The starting design is a nanobody set against the ribosome-associated translation inhibitor RaiA from Sinomicrobium, possibly just one domain of that protein.

Target sequence: MKTDVHFVKLNTSKRIEDLTVKKIDTLTKKFDWVIKADVFFKQDPSSDGKGKICEIHLSVPGPEIFASSDKTSFEASLAETLDSIRKQLNKRKQQLNPR

Starting nanobody: EVQLVESGGGLVQPGGSLRLSCAASGRTDSLRAVAWFRQAPGQEREFVAGINILKGSPLYADSVRGRFTNSRDNSKNTLYLQMNSLRAEDTAVYYCAAVKSYSSDTFPSPDGWDYWGQGTLVTVSS

Computed backbone of the complex, before any changes:
């Protein structure tokens, strides 16, 4: 399974990239039907301290699974986005193997 | 604060084509996805086509796949819907929508979108 991490108009971060790959590899261990992950990090100006955006798209059997979060840190956005992805992966797994 | 204005609706015969436009203004850099929804009389608003902005991948409802093409201008301020092979069941008010945060669970739901245009009517009739 391949994971691509993109920093959109943003200086790259080895630390965030390595964290992302590790968390995605861990999350997808029990979903061997996940084909690819595309991860996007972007920063928007914001008056409320948010704007650290993480967006993840998974290539899977059936429709693509994706989520996006906008929090005060990239780590927080990654965590929330992965939580949404995990819930959607569990739902898709049940659809592929009912009962 | 984002404003969306649709245009390009009209009357067309079955099998015909129309191109809808959605002009976006305001703080558009914060947007993560844009989409078209439609609402026929007596029906709920339904997803037609969308584009995630960062990945750039279009997504289509099954009922329009292969007939409609969703695209964005190079300026990223205008969303287009090219509608081909139109059918009577495509008759609806078409709405442009935009959102700052989304998931595949919220993408097809009207409740998951932050900003809406006022709509443009498409009528497909003999």
């Amino acid at each position: 399974m391949k994971t691509d991490v993109h920093f959109v108009k943003l200086n790259t971060s080895k630390r965030i990239e390595d964290l992302t790959v590790k968390k995605i590899d861990t999350l997808t261990k029990k979903f061997d039907w996940v084909i690819k992950a595309d991860v996007f990090f972007k920063q928007d100006p914001s008056s409320d301290g948010k704007g650290k955006i993480c967006e993840i798209h998974l290539s899977v059997p059936g429709p693509e699974i994706f989520a996006s979060s906008d929090k005060t840190s990239f780590e927080a956005s990654l965590a929330e986005t992965l939580d949404s992805i995990r819930k959607q992966l569990n739902k898709r797994k049940q659809q592929l193997n009912p009962r | 604060e984002v404003q969306l204005v649709e245009s390009g609706g009209g009357l067309v015969q079955p099998g015909g084509s129309l191109r809808l436009s959605c002009a976006a203004s305001g703080r558009t850099d914060s947007l993560r996805a844009v989409a078209w929804f439609r609402q026929a009389p007596g029906q709920e608003r339904e997803f037609v086509a969308g584009i995630n902005i960062l990945k750039g991948s279009p997504l289509y409802a099954d009922s329009v796949r292969g007939r409609f093409t969703n695209s964005r201008d190079n300026s990223k301020n205008t969303l287009y819907l090219q509608m081909n092979s139109l059918r009577a069941e495509d008759t609806a008010v078409y709405y442009c929508a935009a959102v700052k945060s989304y998931s595949s669970d919220t993408f097809p739901s009207p409740d998951g979108w932050d900003y809406w245009g006022q709509g443009t009517l498409v009528t497909v009739s003999s």

Residues are numbered sequentially along each chain, not by an antibody scheme. Nothing here is measured: the structures are predicted, and each outcome comes from comparing modelled interfaces.

The binder's CDR3 lies along a target strand, with Y102 and S104 pairing backbone to backbone with the target's S68 and F66. In CDR2, binder N52, L54 and K55 cover the neighbouring sheet around target F40, E55 and H57, while L59 rests on target F66. CDR1 reaches toward target K42 and P45. Each design is compared with the parent sequence, meaning the best one so far.

The first design is S101->H + S103->L. Binder S101 hydrogen bonds to the backbone of target S68, and S103 sits against target A67. The pair is predicted to be strongly deleterious and is dropped. The model cannot place the binder confidently, perhaps because larger side chains crowd the paired strands, though either edit could be responsible.

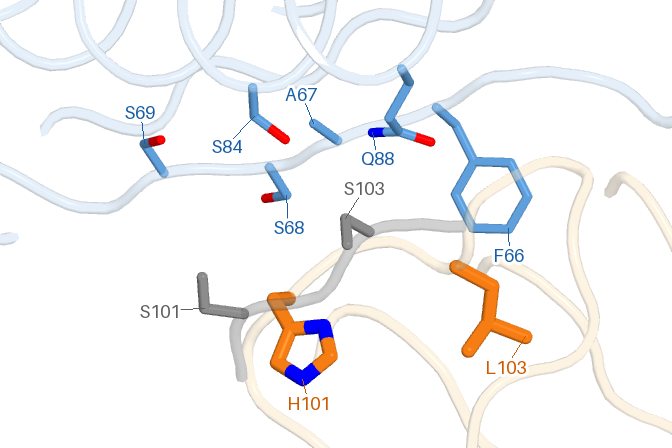
S101->H + S103->L laid onto the parent's pose near target F66 to S69, with old side chains gray, new ones orange and target residues blue. Dashes in these pictures mark polar contacts in a single prediction; the discussion ignores those that don't recur across predictions.

Next comes D29->Y in CDR1, where the aspartate's backbone hydrogen bonds to target K42. This edit is predicted to be beneficial, and it enters the parent sequence. The tyrosine lies against target D44 and P45, and binder S104 gains a hydrogen bond to the backbone of target E64. The gain may come from the new packing, from removing a negative charge near D44, or both.

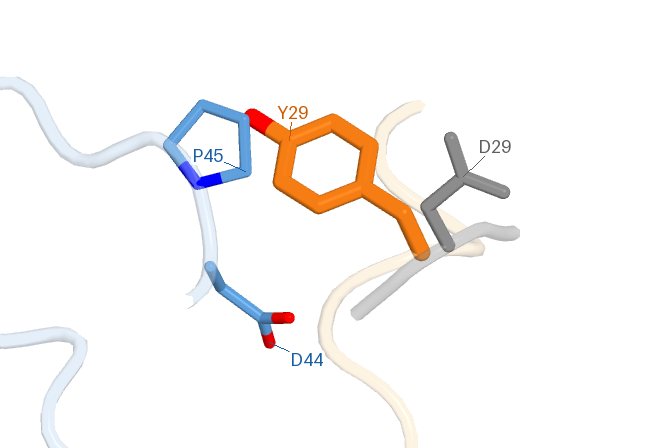
D29->Y beside target D44 and P45.

A broader design combines N52->R + L54->I + S101->E + Y102->F. In the parent, N52 touches target H57, L54 covers target F40, K42 and E55, and S101 bonds to the target's S68 backbone. Y102 packs against target E55, F66 and S68, and hydrogen bonds to E55. The set is predicted to be beneficial, so all four edits carry forward.

R52 now forms a salt bridge with target E64, hydrogen bonds to H57 and leans on F66. E101 pairs with target K71 and bonds to the D70 backbone, although it also approaches the like-charged E80. I54 keeps the leucine's contacts, and F102 keeps the packing and backbone pairing without the bond to E55. The new charge pairs plausibly outweigh a few contacts lost elsewhere, but no edit can be credited alone.

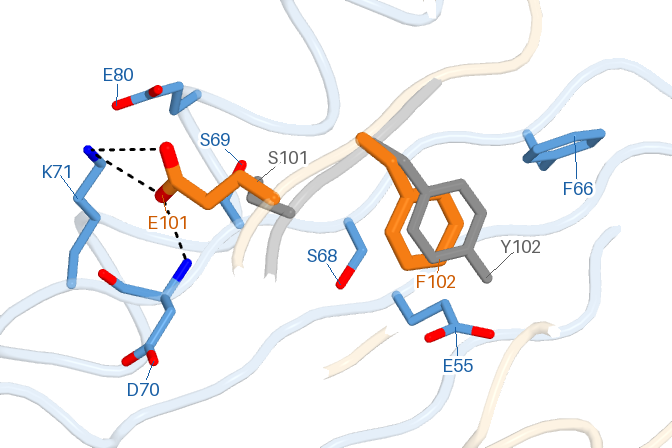
Y102->F and S101->E among target E55, F66, S68, D70 and K71.

Y29->A + E101->W replaces the ring resting on target P45 and the glutamate paired with target K71. The predicted effect is strongly deleterious, and the parent stands. A29 only grazes target D44, while W101 bonds to the target's S68 backbone and gives up the glutamate's contacts. Losing that salt bridge may matter, though the two edits are not separated.

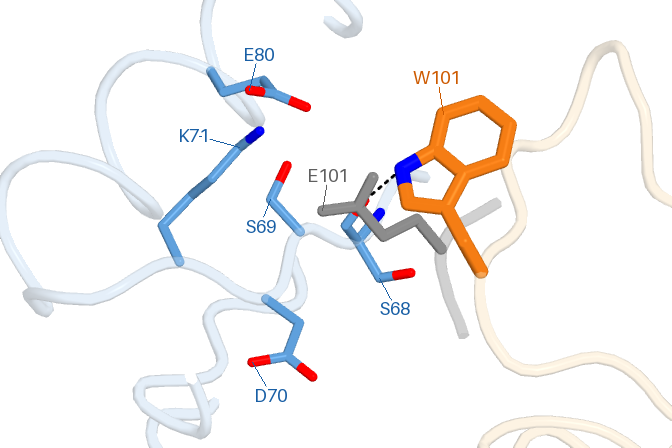
E101->W near target S68, D70, K71 and E80.

In K100->R + P108->K, the old lysine only brushes target D70 and the proline has no lasting contact. Together the edits are predicted to be beneficial, and both are kept. R100 makes salt bridges with target D48 and D70, while K108 remains out of steady contact. Elsewhere, binder S104 gains packing on target I65 and binder D105 loses a salt bridge to target K91. Arginine's broad charged tip seems suited to this acidic patch, but an indirect effect of K108 cannot be excluded.

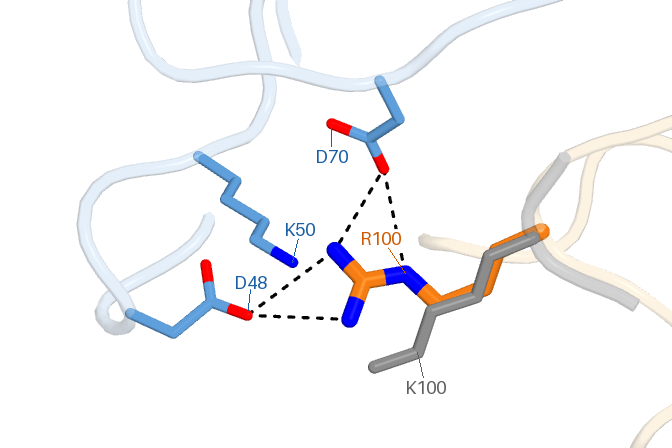
K100->R with target D48, K50 and D70.

F107->Y adds a hydroxyl to a binder ring that packs against target F66. Small as it is, the edit is predicted to be strongly deleterious, so F107 stays. The tyrosine still touches F66, and binder R100 loses its bridge to target D48. The hydroxyl may be poorly accommodated, but the contacts do not explain so large a drop.

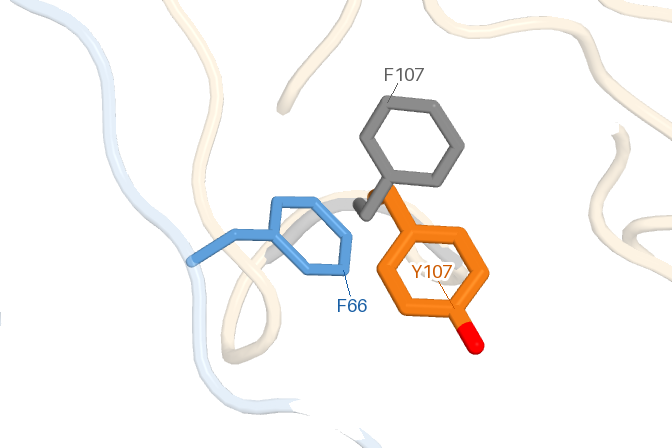
F107->Y against target F66.

R52->F + S104->Y introduces two aromatic rings. R52 pairs with target E64 and rests on F66, while S104 packs against target I65 and F66 and hydrogen bonds to Q88 and the F66 backbone. This design is predicted to be deleterious and is set aside. F52 lies on target H57 and F66 without the salt bridge. Y104 keeps the backbone pairing and reaches target P63, but loses the serine's other hydrogen bonds. The added packing apparently does not repay the lost polar contacts.

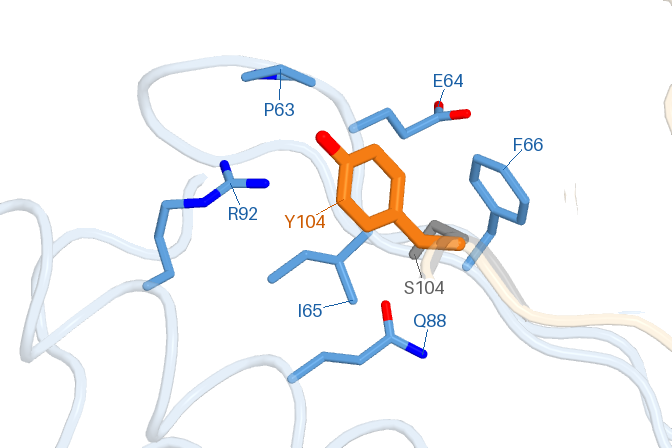
S104->Y near target P63, I65, F66 and Q88.

The design Y29->R + K55->R alters a tyrosine lying along target D44, P45 and S46, and a lysine that touches target H57 and pairs with E64. The prediction is neutral, leaving the parent sequence unchanged. R29 makes only glancing contact with D44, whereas R55 keeps the lysine's contacts and adds a salt bridge to target D38. The effects may cancel, or both may be small.

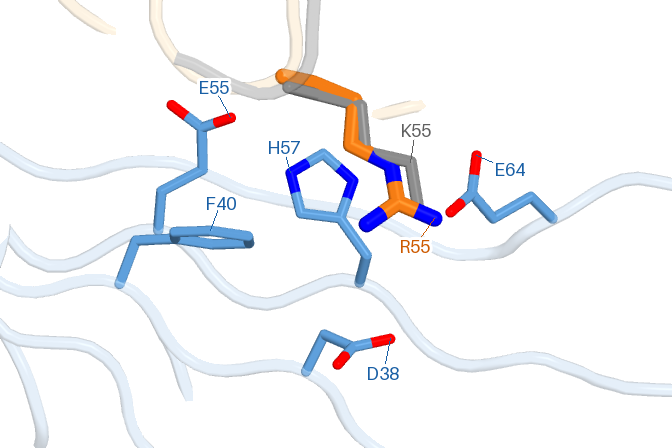
K55->R with target D38, H57 and E64.

S30->F + F102->S + S104->A + F107->Q spans two loops. S30 scarcely reaches target D44 and D70, whereas F102, S104 and F107 all press on target F66, the first two also pairing with the strand's backbone. The combination is predicted to be strongly deleterious and is discarded. No reliable binding geometry emerges. Stripping the side chains around F66 is a likely cause, though individual effects are hidden.

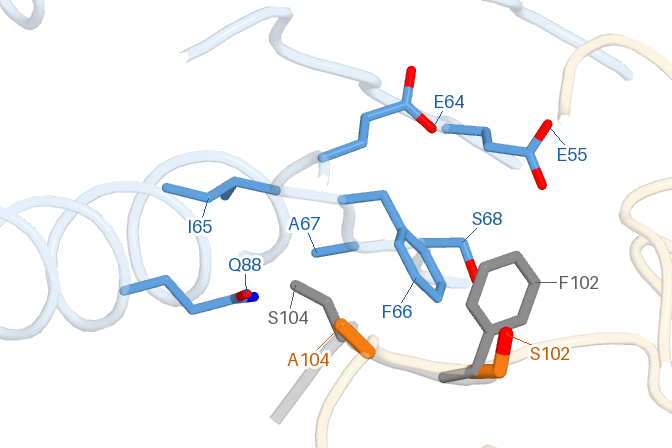
F102->S and S104->A beside target E55, F66, S68 and Q88.

F102->H changes only the ring that sits among target E55, F66 and S68. A strongly deleterious effect is predicted, and the phenylalanine remains. Histidine keeps the backbone pairing and still touches E55 and F66, but trades packing on S68 for hydrogen bonding to it. This site seems to prefer a larger, less polar ring, and extra hydrogen bonds need not compensate when a polar group must shed water to make them.

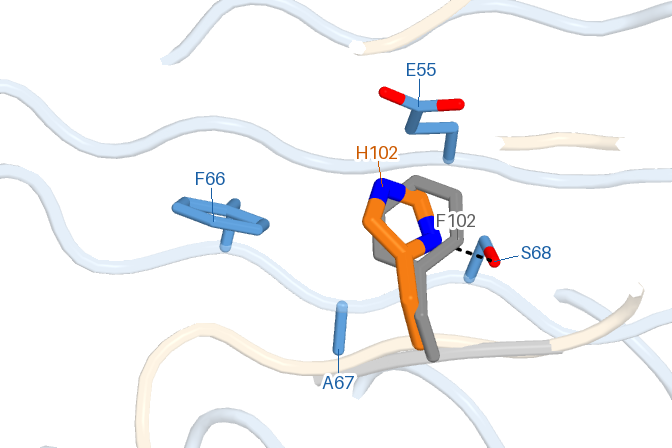
F102->H among target E55, F66, A67 and S68.

With S104->K, the serine that contacts target I65, F66 and Q88 is edited alone. Lysine is predicted to be strongly deleterious and is not kept. The model finds no convincing placement for the binder. A long, charged side chain probably cannot reproduce the serine's short-range hydrogen bonds beside the strand.

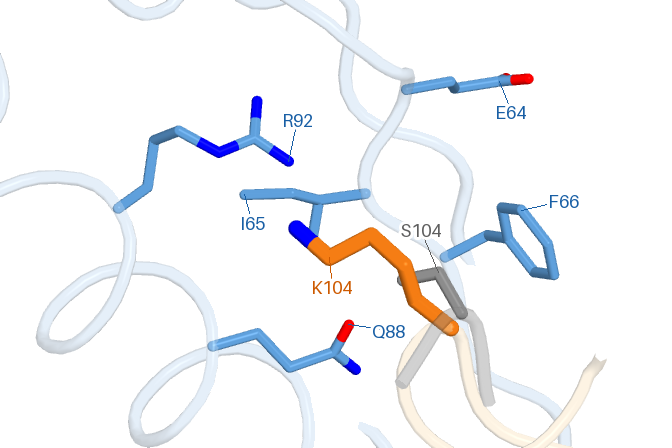
S104->K laid onto the parent's pose near target I65, F66, Q88 and R92.

F102->Y + D105->L restores the original tyrosine at the target's E55, F66 and S68 site, and replaces an aspartate that packs against target Q88 and bonds to it through the backbone. The two prove strongly deleterious in the prediction, and neither is adopted. Y102 regains its hydrogen bond to E55 but no longer packs on it. L105 touches Q88 without the backbone bond, and binder S104 loses contact with target I65. Earlier parents carried Y102, which casts some suspicion on L105 without isolating it.

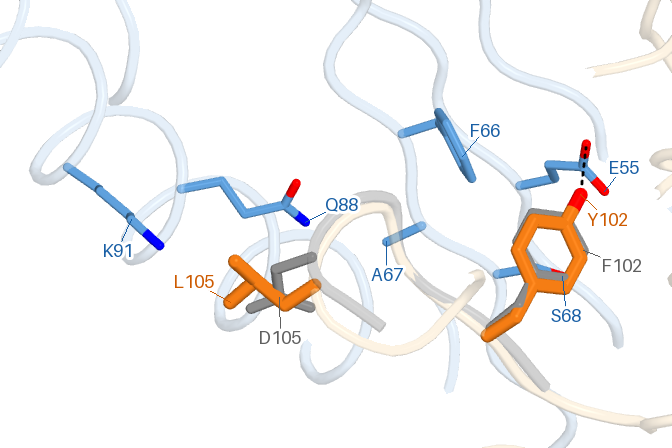
F102->Y and D105->L with target E55, F66, S68, Q88 and K91.

Y29->L removes the ring lying along target D44, P45 and S46. This edit is predicted to be neutral, and the parent keeps its tyrosine. Leucine hardly reaches D44, so the ring's packing appears dispensable. The earlier benefit of D29->Y may owe more to losing the aspartate.

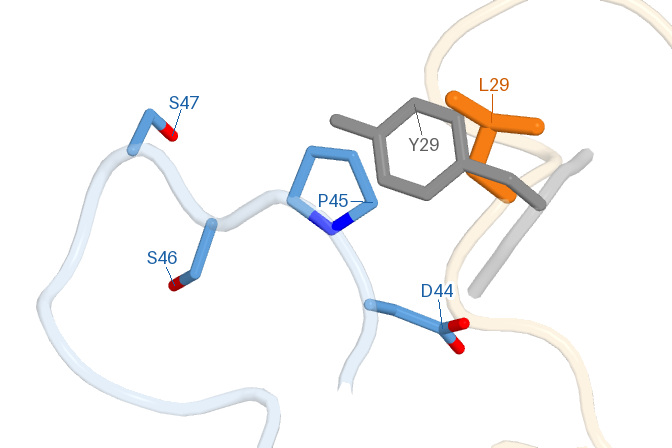
Y29->L beside target D44, P45, S46 and S47.

S30->D + S104->D places acids at a serine that skims target D44 and D70 and at the serine bonded to target F66 and Q88. The outcome is predicted to be strongly deleterious, so both serines stay. The binder has no confident position. D30 could repel the nearby target acids, and D104 lacks a hydroxyl to donate a hydrogen bond, so either might be the cause.

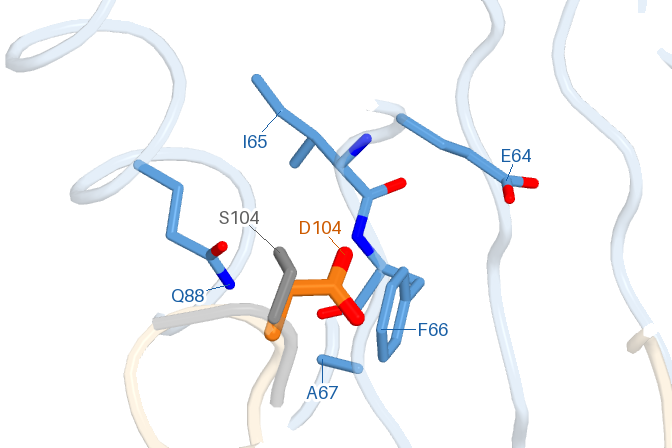
S104->D laid onto the parent's pose near target E64, F66 and Q88.

In Y29->D + S103->G, the old residues touch the target's D44 to S46 stretch and its A67, respectively. The design is predicted to be strongly deleterious and goes no further. Again the complex cannot be modelled with confidence. The starting design held its pose with D29, so glycine may contribute by loosening the paired segment of CDR3.

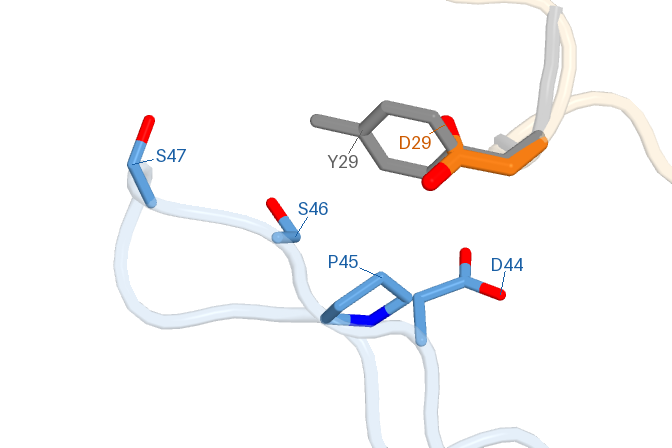
Y29->D laid onto the parent's pose beside target D44, P45 and S46.

R32->K + K55->V edits two basic residues. R32 pairs with target D44, packs on I53 and sits near the like-charged K42, while binder K55 touches target H57 and pairs with E64. The result is predicted to be beneficial, and this becomes the parent sequence. K32 makes the same contacts as the arginine. V55 gives up the salt bridge and packs against target F40 and H57. A compact nonpolar group may suit those rings, with binder R52 still serving E64, although K32 could share the credit.

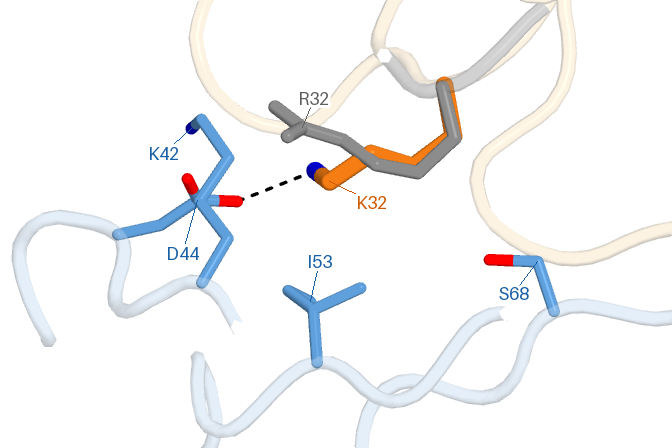
R32->K with target K42, D44 and I53.

The design I54->T + R100->S + E101->L + S104->G changes CDR2 and CDR3. I54 covers target F40, K42 and E55, R100 and E101 pair with target D70 and K71, and S104 bonds to target F66 and Q88. These edits are predicted to be strongly deleterious and are rejected. The binder shifts on the target. T54 hydrogen bonds to K42 and E55 while still touching F40, S100 makes no stable contact, L101 packs along target S68 to D70, and G104 retains only its backbone pairing. Losing the salt bridges and the serine's hydroxyl together probably undermines CDR3.

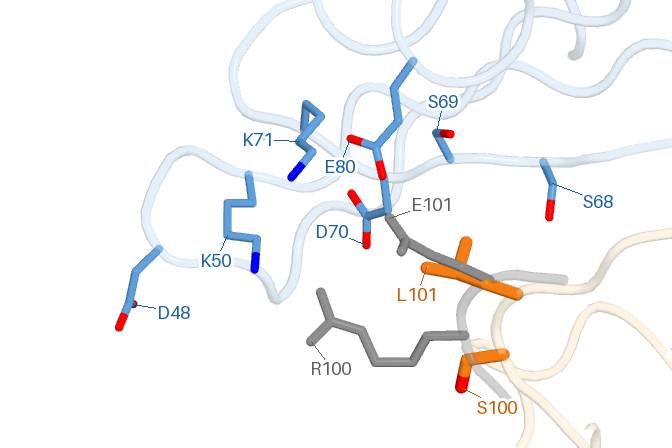
E101->L and R100->S near target D48, S68, D70 and K71.

R52->H + R100->K replaces the arginine contacting target H57, E64 and F66 and the one paired with target D70. The prediction is strongly deleterious, and both arginines are retained. No dependable pose is found. K100 was tolerated in earlier parents, so the shorter, mostly uncharged H52 may matter more, especially with binder K55 no longer there to meet E64.

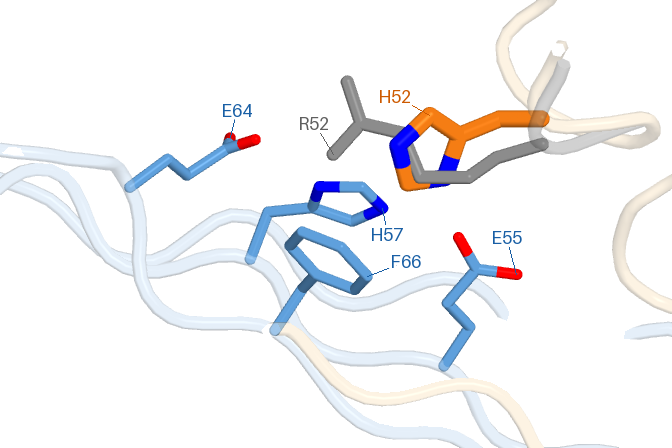
R52->H laid among target E55, H57, E64 and F66.

R100->L + S104->F puts nonpolar side chains in place of the arginine at target D70 and the serine at target I65, F66 and Q88. This pair is predicted to be strongly deleterious, and the parent sequence holds. The model cannot settle on a pose. Neither new side chain can supply the polar contacts it replaces, which is a plausible joint explanation.

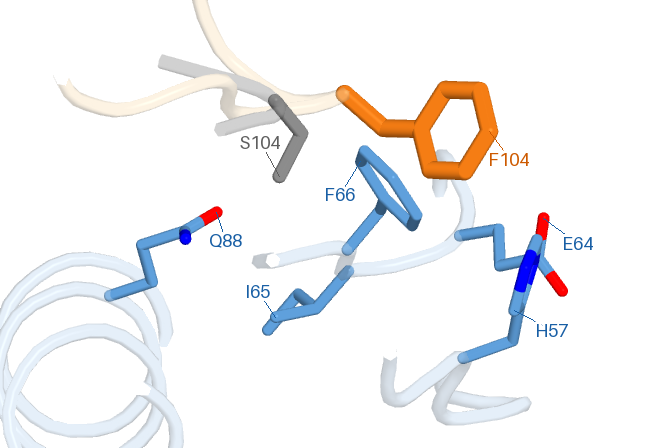
S104->F near target E64, I65, F66 and Q88.

The best design overall therefore carries D29->Y + R32->K + N52->R + L54->I + K55->V + K100->R + S101->E + Y102->F + P108->K. Its interface is modelled confidently and is predicted to be far better than the starting one.

Final nanobody: EVQLVESGGGLVQPGGSLRLSCAASGRTYSLKAVAWFRQAPGQEREFVAGIRIIVGSPLYADSVRGRFTNSRDNSKNTLYLQMNSLRAEDTAVYYCAAVREFSSDTFKSPDGWDYWGQGTLVTVSS

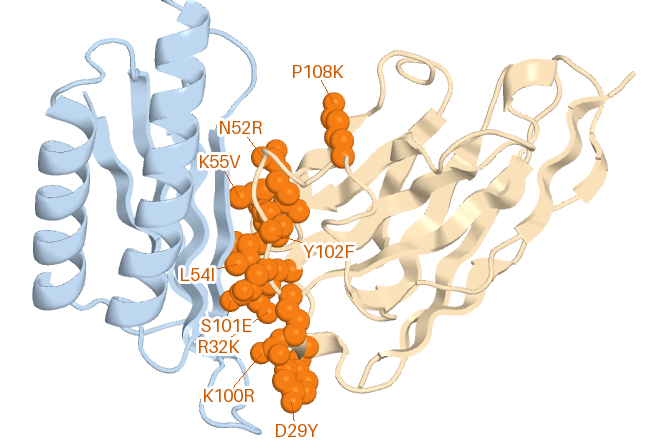
The whole final complex, with the target pale blue, the binder pale orange and side chains that differ from the start as orange spheres.

The predictions favor a binder whose CDR3 pairs with the target's F66 to S68 strand and surrounds F66 with nonpolar rings, here F102 and F107. Binder position 104 is best served by serine, small and able to hydrogen bond to the strand and to target Q88. Every design replacing it fares worse, though only lysine is tested alone. Binder S103 and D105 also seem best kept, on the evidence of combined edits.

Around this core, the predictions favor matched charges: binder R52 at target E64, R100 at target D70, E101 at target K71 and K32 at target D44. Compact nonpolar residues at binder 54 and 55 appear to suit the sheet around target F40. Binder position 29 is more forgiving, accepting tyrosine or leucine, with aspartate less favored. The edits to avoid are histidine at 102, tyrosine at 107, any replacement tried at 104, and those that give up the charge pairs at 52, 100 or 101.